# Exploring an antibody Fv against the SCA7 domain of human Ataxin-7-like protein 2

Target sequence: RKMARKECDLNRQCGVINPETKKICTRLLTCKIHSVHQRREVQGRAKDFDVLVAELKANSRKGESPKE

Starting heavy and light chains, each numbered sequentially: VH: QVQLVESGGGVVRPGRSLRLSCAASGFTFRYYWMNWVRQAPGKGLEWVAYITAGSSSIYYRDSVKGRFTISRDDSKNTLYLQMNSLRTEDTAVYYCARVNINYISSNHASLAMDVWGLGTTVTVSS VL: DIVMTQSPLSLSVTPGEPASISCRSSQSLLFFEDYYSLDWYLQKPGHSPQLLIYLASYRASGVPDRFSGSGSGTEYTLKISRVEAEDVGVYYCMQDLKIPLTFGQGTKLEIK

Computed backbone of the complex, before any changes:
């Protein structure tokens, strides 16, 4: 029931911020809660969102973990 | 260099409209939440509105709801404030301001207005 | 709405001496754990505002370390350890815990 602190990984996570609570969405890049448009506009990713999603899907097809 | 430049201010009579623009340069505009903040002559700062990245959420102070519309065009790196039904109490210098995001934990962020524009003056008088 | 009240509204300081500005909120600004949603801005004469402090105690990039912020709950303080001529202007506290975002009325700092 205690929330564990985790480093936010904007290269693997949805990352959309709720403006009222300032909470960061910790679902995967393929989050179904937030729109593609919202996820594309998240600040602090190392690469464009679409590139990161493509890498995630490619790694899933090969059975590898997503790459940074 | 990071820069915000407002334009579109002027002198108008009550009931008229003005559209303010805020041109952004030196950063990737589409990633940033943006505010309008105003300052009446000789007075303090007053928040007017903000718009999130991707325009997913928009908020206004009560006194401008229904009269003002904040919007953005990310292809033009420009923030807008459409001001309709202007009143004398809307007289102010209008600033746009960029929101910086500080990631303070795995699931919480802090927001602060780290870059402000030069301001544009709106005067509403009879 | 959260009301922000600053004191003093004006102060004059001899160069090299410390200054202290207080800000009180009408309700707690506790955001998360021990973080408080209170920012400080400086508006120098003839200029737009600039961010000094966020989350009550964190200095913004480029802000000299003679500026410090503290406080919790409903009471916050901005301190300048040694005032310089470039510090002249109006200081505003602001809360961003709840919409609408609200500022204090401002504190004008002058050099004696």
């Amino acid at each position: 029931r205690k929330m564990a602190r985790k480093e936010c990984d904007l290269n693997r996570q949805c990352g959309v911020i709720n403006p009222e609570t300032k909470k960061i969405c910790t679902r995967l890049l393929t989050c179904k809660i937030h729109s593609v448009h919202q996820r594309r506009e998240v600040q602090g990713r190392a690469k464009d969102f679409d590139v990161l999603v493509a890498e995630l899907k490619a790694n899933s097809r090969k059975g590898e973990s997503p790459k940074e | 260099q990071v820069q915000l430049v407002e334009s579109g201010g002027g002198v108008v009579r009550p009931g008229r409209s003005l559209r303010l623009s805020c041109a952004a340069s030196g950063f990737t505009f589409r990633y940033y939440w943006m505010n309008w903040v105003r300052q009446a002559p000789g007075k303090g700062l007053e928040w007017v509105a903000y718009i999130t990245a991707g325009s997913s959420s928009i908020y206004y102070r009560d006194s401008v709801k229904g009269r003002f519309t904040i919007s953005r065009d990310d292809s033009k790196n420009t923030l807008y404030l459409q001001m309709n039904s202007l009143r004398t109490e809307d007289t102010a210098v209008y600033y746009c301001a960029r929101v910086n995001i500080n990631y303070i934990s795995s699931n919480h962020a802090s927001l602060a207005m780290d870059v402000w524009g030069l301001g544009t003056t709106v005067t509403v008088s009879s | 709405d959260i009301v922000m009240t600053q004191s003093p509204l004006s102060l004059s300081v001899t160069p090299g001496e410390p200054a202290s500005i207080s800000c009180r909120s009408s309700q707690s600004l506790l955001f998360f754990e021990d973080y408080y949603s209170l920012d400080w801005y400086l508006q120098k004469p003839g200029h737009s505002p600039q961010l000094l402090i966020y989350l009550a105690s964190y200095r913004a990039s480029g802000v000299p370390d003679r500026f410090s912020g503290s406080g919790s709950g409903t009471e916050y303080t901005l301190k300048i350890s040694r005032v310089e001529a470039e510090d002249v202007g109006v200081y505003y506290c602001m809360q961003d815990l709840k919409i609408p975002l609200t500022f204090g009325q401002g504190t004008k700092l002058e050099i004696k």

All structures and outcomes here are computed predictions, and none has been checked by experiment.

## Tyrosine in place of heavy His108

If the binder carries tyrosine in place of heavy His108, does predicted binding get stronger? No, it weakens slightly, so the starting design remains the parent, the best design so far. Either ring rests against target Lys23, but heavy Leu111 loses touch with target Lys22, which may explain the small cost.

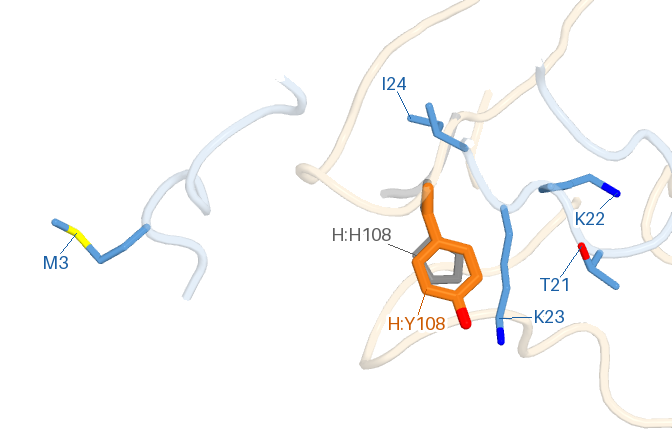
Tyrosine (orange) in place of heavy His108 (gray), with target residues including Lys22 and Lys23 in blue. These views use one predicted model apiece and draw its polar contacts as dashes; a bond that most other predictions lack is treated as absent in the text.

## Lysine in place of light Glu33

Does lysine in place of light Glu33 reduce predicted affinity? No, it stays about level, and the parent is kept. Neither residue has a steady contact with the target, which probably explains why reversing the charge matters little.

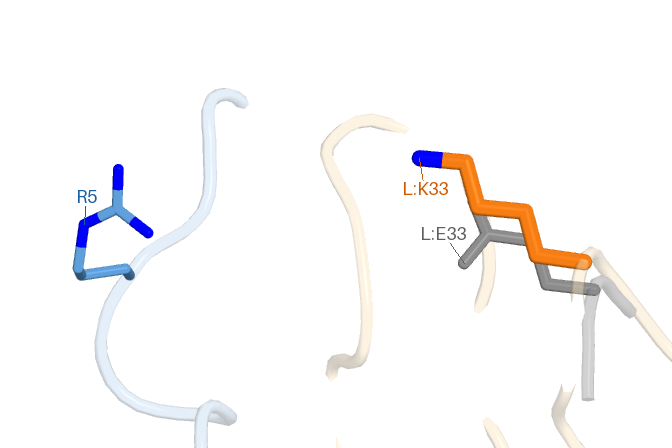
Lysine in place of light Glu33, with target Arg5.

## Glycine in place of heavy Ser106

What does glycine in place of heavy Ser106 do for modelled binding? It improves it, and this mutant becomes the parent. Serine leans against target Glu7, whereas glycine hydrogen-bonds to it through the backbone. Next door, heavy Asn107 gains a hydrogen bond to the target's Cys8 backbone and a contact with its Thr26. Glycine's flexibility may let the loop settle more closely.

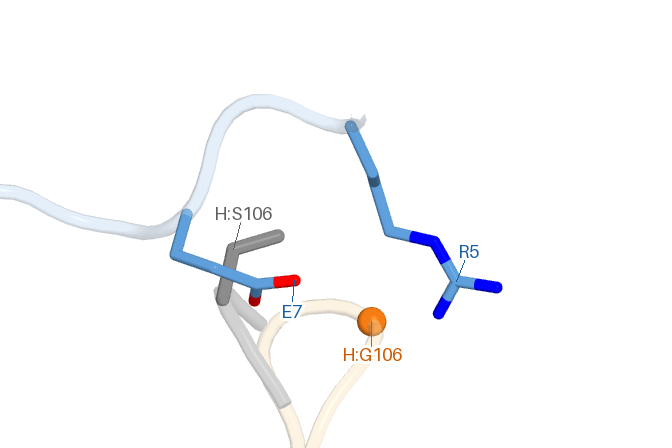
Glycine in place of heavy Ser106, with target Arg5 and Glu7 and the old binder laid onto the new pose.

## Serine in place of heavy Asn107, isoleucine in place of heavy His108

Which way does predicted affinity move with serine in place of heavy Asn107 and isoleucine in place of heavy His108? Sharply downward. In the parent, the asparagine hydrogen-bonds to target Glu7, Cys8 and Ile24, and the histidine lies against target Lys22 and Lys23. The mutant cannot be placed reliably on the target, and this pair alone cannot show which substitution is responsible.

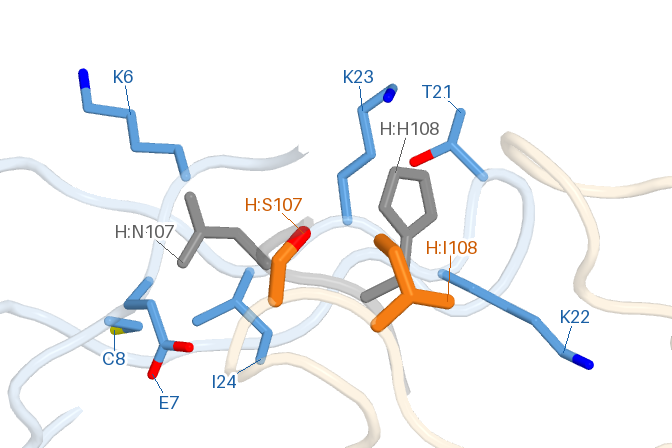
Serine in place of heavy Asn107 and isoleucine in place of heavy His108, with target Glu7, Cys8, Lys23 and Ile24.

## Tryptophan in place of heavy Tyr103

Would tryptophan in place of heavy Tyr103 strengthen computed binding? No, it weakens instead. Both rings meet target Leu10 and Ile24, and tryptophan also reaches target Ile17, but tyrosine's hydrogen bond to the target's Gln43 backbone disappears. That bond seems to be worth more than extra hydrophobic surface.

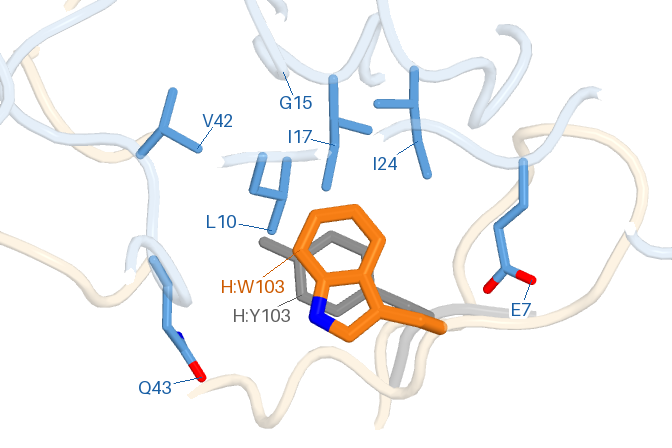
Tryptophan in place of heavy Tyr103, with target Leu10, Ile17, Ile24 and Gln43.

## Lysine in place of heavy Tyr31, serine in place of light Phe32

Do lysine in place of heavy Tyr31 and serine in place of light Phe32 reduce predicted affinity? Yes, greatly. Lysine keeps the contact with target Glu41 and the backbone hydrogen bond to target Gln43, but loses tyrosine's packing against target Val42 and Gln43. Serine gives up only a glancing contact with target Arg5. These changes do not readily explain so large a drop.

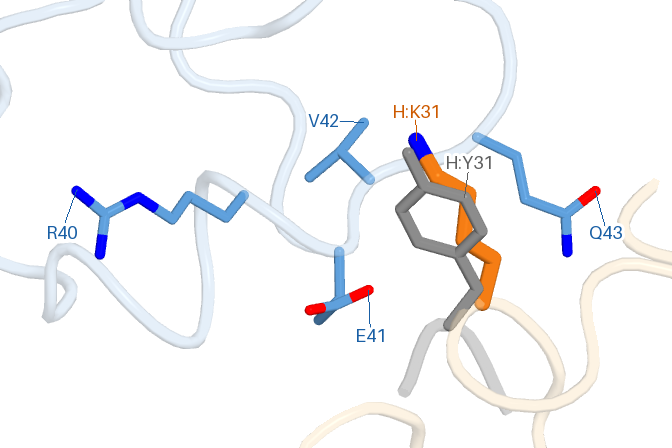
Lysine in place of heavy Tyr31, with target Glu41, Val42 and Gln43.

## Aspartate in place of heavy His108

How does aspartate in place of heavy His108 affect modelled binding? It impairs it severely. Histidine sits against target Lys22 and Lys23, so an acid might look attractive, yet no dependable bound arrangement emerges. Perhaps short, strongly hydrated aspartate cannot pack along a lysine's hydrocarbon stem.

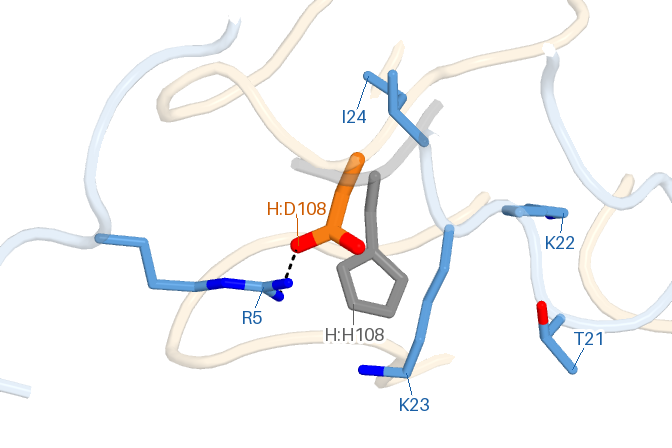
Aspartate in place of heavy His108, with target Lys22 and Lys23.

## Threonine in place of heavy Tyr32

Where does predicted affinity go with threonine in place of heavy Tyr32? Hardly anywhere, and the parent stands. Tyrosine touches target Gln43, while the smaller threonine finds no lasting partner, suggesting that this ring contact is dispensable.

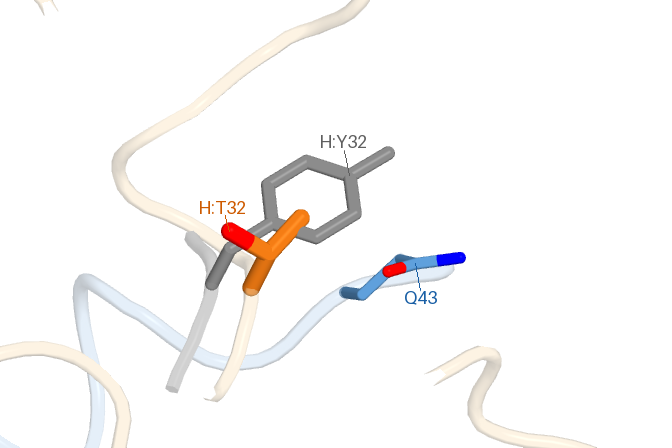
Threonine in place of heavy Tyr32, with target Gln43.

## Tryptophan in place of heavy Ser57, glutamate in place of light Phe31

With tryptophan in place of heavy Ser57 and glutamate in place of light Phe31, is binding expected to strengthen? No, it stays about the same, and neither is kept. Serine only grazes target Pro19, whereas tryptophan covers it and target Val16. Glutamate preserves phenylalanine's contact with target Lys22 and adds a salt bridge. The added contacts bring no evident benefit, possibly because water competes for the charged groups.

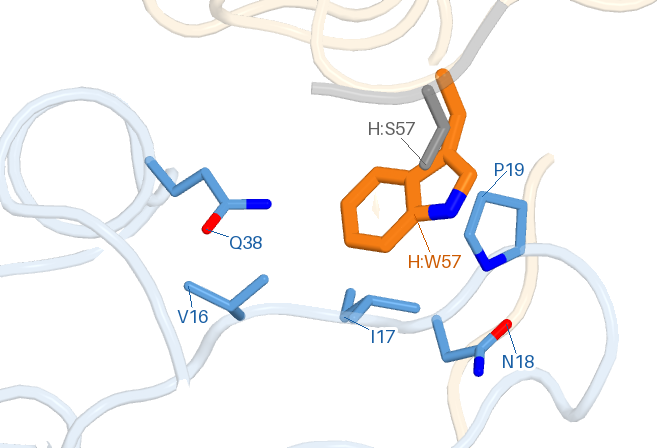
Tryptophan in place of heavy Ser57, with target Val16 and Pro19.

## Tyrosine in place of heavy Ala53

Does tyrosine in place of heavy Ala53 lower computed affinity? Yes, it does. Alanine just brushes target Glu41, while tyrosine presses against it and target Val42. Meanwhile, heavy Tyr31 loses that valine, and heavy Arg30 and Ser56 lose hydrogen bonds to target Arg40 and Gln38, respectively. The ring may be crowding its neighbors.

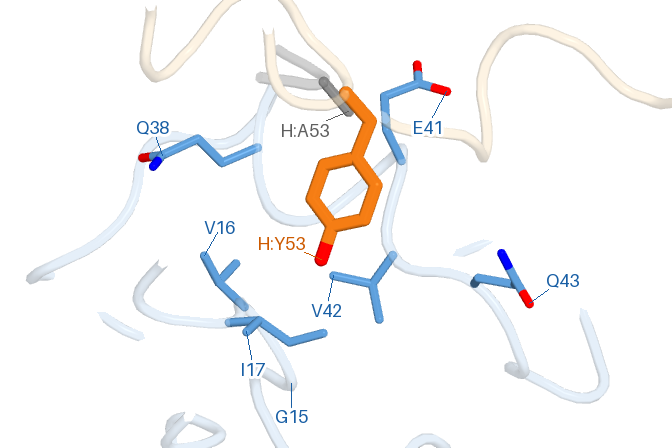
Tyrosine in place of heavy Ala53, with target Gln38, Glu41 and Val42.

## Leucine in place of heavy Tyr31, methionine in place of heavy His108

What do leucine in place of heavy Tyr31 and methionine in place of heavy His108 do to predicted binding? Very little, so the parent stays. Leucine retains the target Glu41 contact and the backbone bond to target Gln43, though it packs less widely than tyrosine. Methionine, like histidine, lies along target Lys22 and Lys23. Neither ring appears essential in this combination.

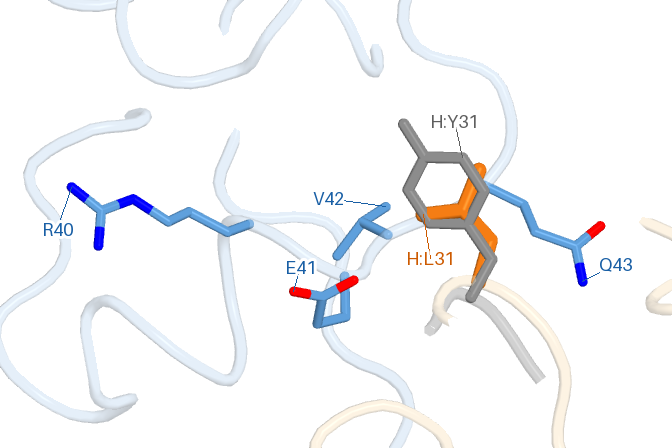
Leucine in place of heavy Tyr31, with target Glu41, Val42 and Gln43.

## Asparagine in place of light Asp96

Which way does modelled affinity shift with asparagine in place of light Asp96? It essentially stays put, and the substitution is dropped. Both residues hydrogen-bond to target Lys22 through their backbone, an interaction that should not need a charged side chain.

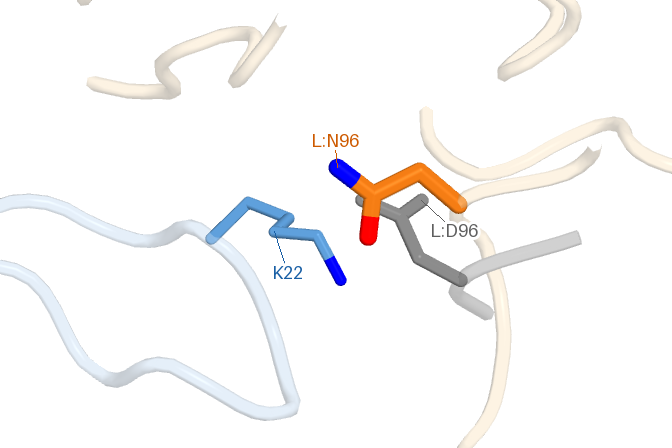
Asparagine in place of light Asp96, with target Lys22.

## Lysine in place of heavy Gly106

If the binder has lysine in place of heavy Gly106, does predicted binding tighten? No, it loosens slightly. Lysine touches target Cys8 but gives up glycine's backbone hydrogen bond to target Glu7. Serine also lacks that bond, so a side chain here may disfavor the loop shape that allows it.

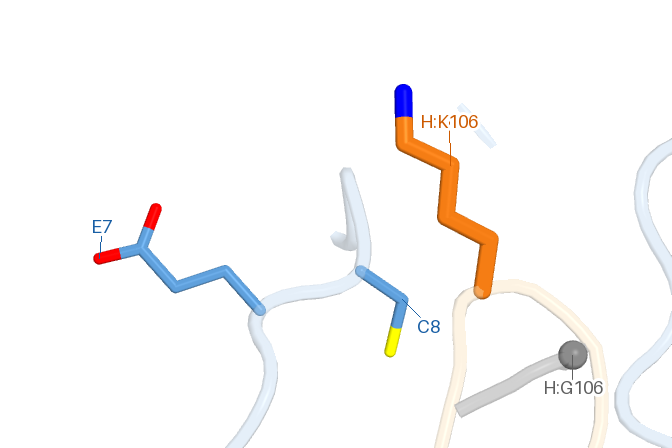
Lysine in place of heavy Gly106, with target Glu7 and Cys8 and the old binder laid onto the new pose.

## Lysine in place of heavy Tyr31, arginine in place of heavy His108

Do lysine in place of heavy Tyr31 and arginine in place of heavy His108 reduce predicted affinity? No, they raise it, and this mutant becomes the parent. Lysine keeps the target Glu41 contact and the backbone bond to target Gln43, shedding tyrosine's other packing. Arginine loses histidine's contact with target Lys22 but stays against target Lys23 despite their like charges.

Elsewhere, heavy Asp74 no longer sits close to the similarly charged target Glu41, and light Asp34 gains a salt bridge to target Lys2. These shifts may help, but neither substitution can be credited alone.

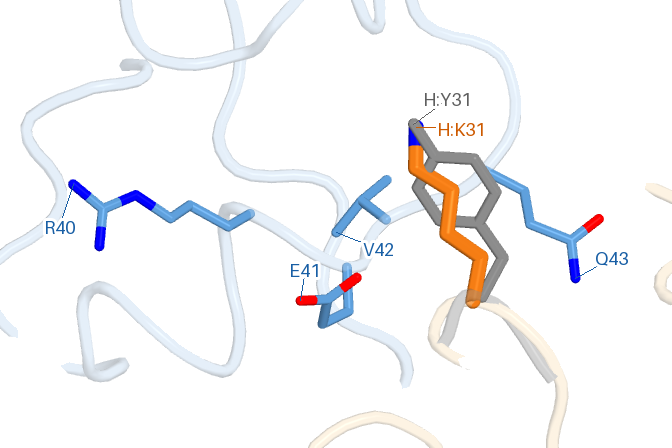
Lysine in place of heavy Tyr31, with target Arg40 through Gln43.

## Glycine in place of heavy Asn107

What does glycine in place of heavy Asn107 mean for computed binding? It impairs it slightly. The backbone pairing with target Ile24 survives, but asparagine's hydrogen bond to the target's Cys8 backbone and its contact with target Thr26 vanish. The side chain seems to add modest support.

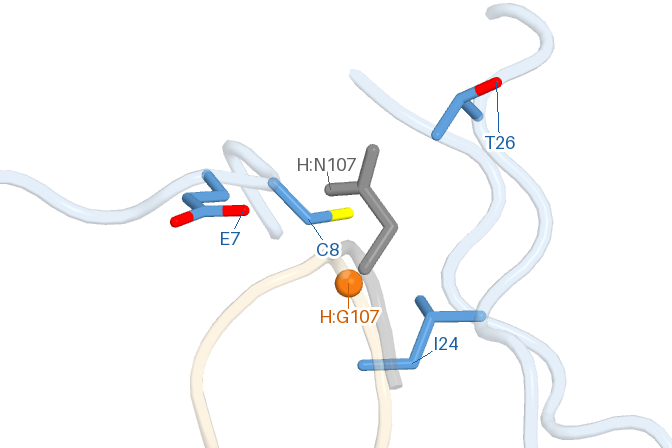
Glycine in place of heavy Asn107, with target Cys8, Ile24 and Thr26.

## Lysine in place of heavy Arg30

In which direction does lysine in place of heavy Arg30 move predicted affinity? Neither way appreciably, so arginine stays. Lysine still touches target Glu41 but lacks arginine's salt bridge to it, suggesting that the bridge contributes little.

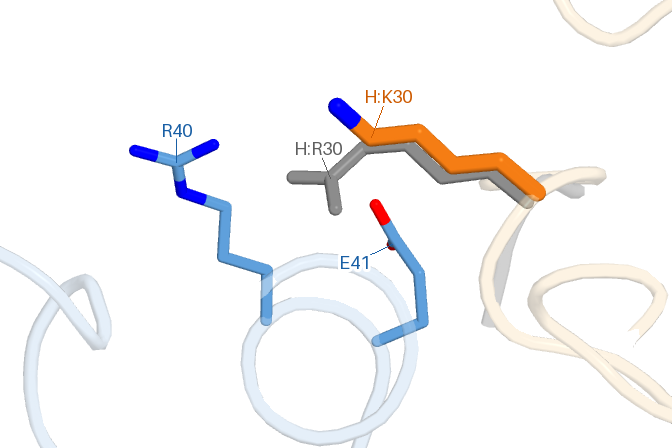
Lysine in place of heavy Arg30, with target Arg40 and Glu41.

## Serine in place of heavy Asn107, asparagine in place of light Tyr58

Would serine in place of heavy Asn107 and asparagine in place of light Tyr58 strengthen modelled binding? No, it is about unchanged, and the parent is retained. Serine keeps the backbone pairing with target Ile24 and hydrogen-bonds to the target backbone at Lys6 instead of Cys8. The light substitution removes only a faint contact with target Met3. Serine's acceptability here hints that isoleucine at heavy 108 drives the earlier pair's drop, although the backgrounds differ.

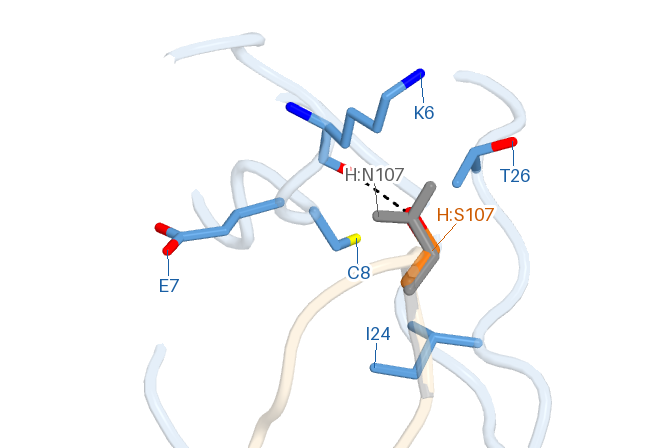
Serine in place of heavy Asn107, with target Lys6, Cys8 and Ile24.

## Alanine in place of heavy Gly54

Does alanine in place of heavy Gly54 reduce predicted affinity? No, it raises it, and the substitution is carried forward. Glycine scarcely reaches target Glu41, whereas alanine nestles against target His37 and Gln38. Its methyl group probably fills a small space beside this helix.

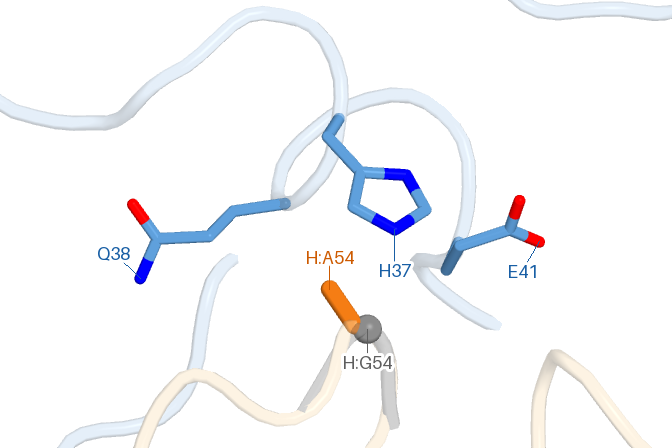
Alanine in place of heavy Gly54, with target His37, Gln38 and Glu41.

## What does this target want from a binder?

The best design overall carries heavy Lys31, Ala54, Gly106 and Arg108. Its predicted binding is far better than the starting design's, with moderate confidence in the modelled interface.

Its sequence: VH: QVQLVESGGGVVRPGRSLRLSCAASGFTFRKYWMNWVRQAPGKGLEWVAYITAASSSIYYRDSVKGRFTISRDDSKNTLYLQMNSLRTEDTAVYYCARVNINYISGNRASLAMDVWGLGTTVTVSS VL: DIVMTQSPLSLSVTPGEPASISCRSSQSLLFFEDYYSLDWYLQKPGHSPQLLIYLASYRASGVPDRFSGSGSGTEYTLKISRVEAEDVGVYYCMQDLKIPLTFGQGTKLEIK

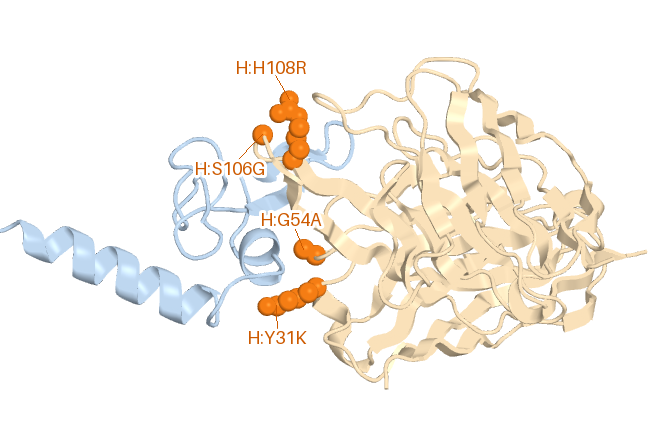
The whole final complex, with the target pale blue, the binder pale orange and side chains that differ from the start as orange spheres.

The predictions favor a third heavy-chain loop that pairs backbone to backbone with the target, heavy Asn107 with target Ile24 and heavy Ala109 with target Lys22. Within that loop, they prefer tyrosine at 103 for combined packing and hydrogen bonding, glycine at 106, and a small polar side chain at 107. Heavy 108 accommodates histidine or, in the pairs tried, long and flexible methionine or arginine against target Lys23.

Beside the target helix, the predictions favor alanine at heavy 53 and 54. Heavy 31 keeps its backbone bond to target Gln43 with every side chain tried, though lysine there is favored only in the pairing with heavy Arg108. Heavy Trp33, Tyr50, Tyr59 and Ile101 cover the target's Ile17 and Pro19 patch, suggesting a need for aromatic or hydrophobic surface, although no mutant tests this.

The predictions disfavor tyrosine at heavy 53, tryptophan at heavy 103 and especially aspartate at heavy 108. Isoleucine at heavy 108 and serine at light 32 are suspect, though each appears only in a pair. Overall, they appear to reward close fit and hydrogen bonds involving the backbone more than added bulk or simple matching of opposite charges.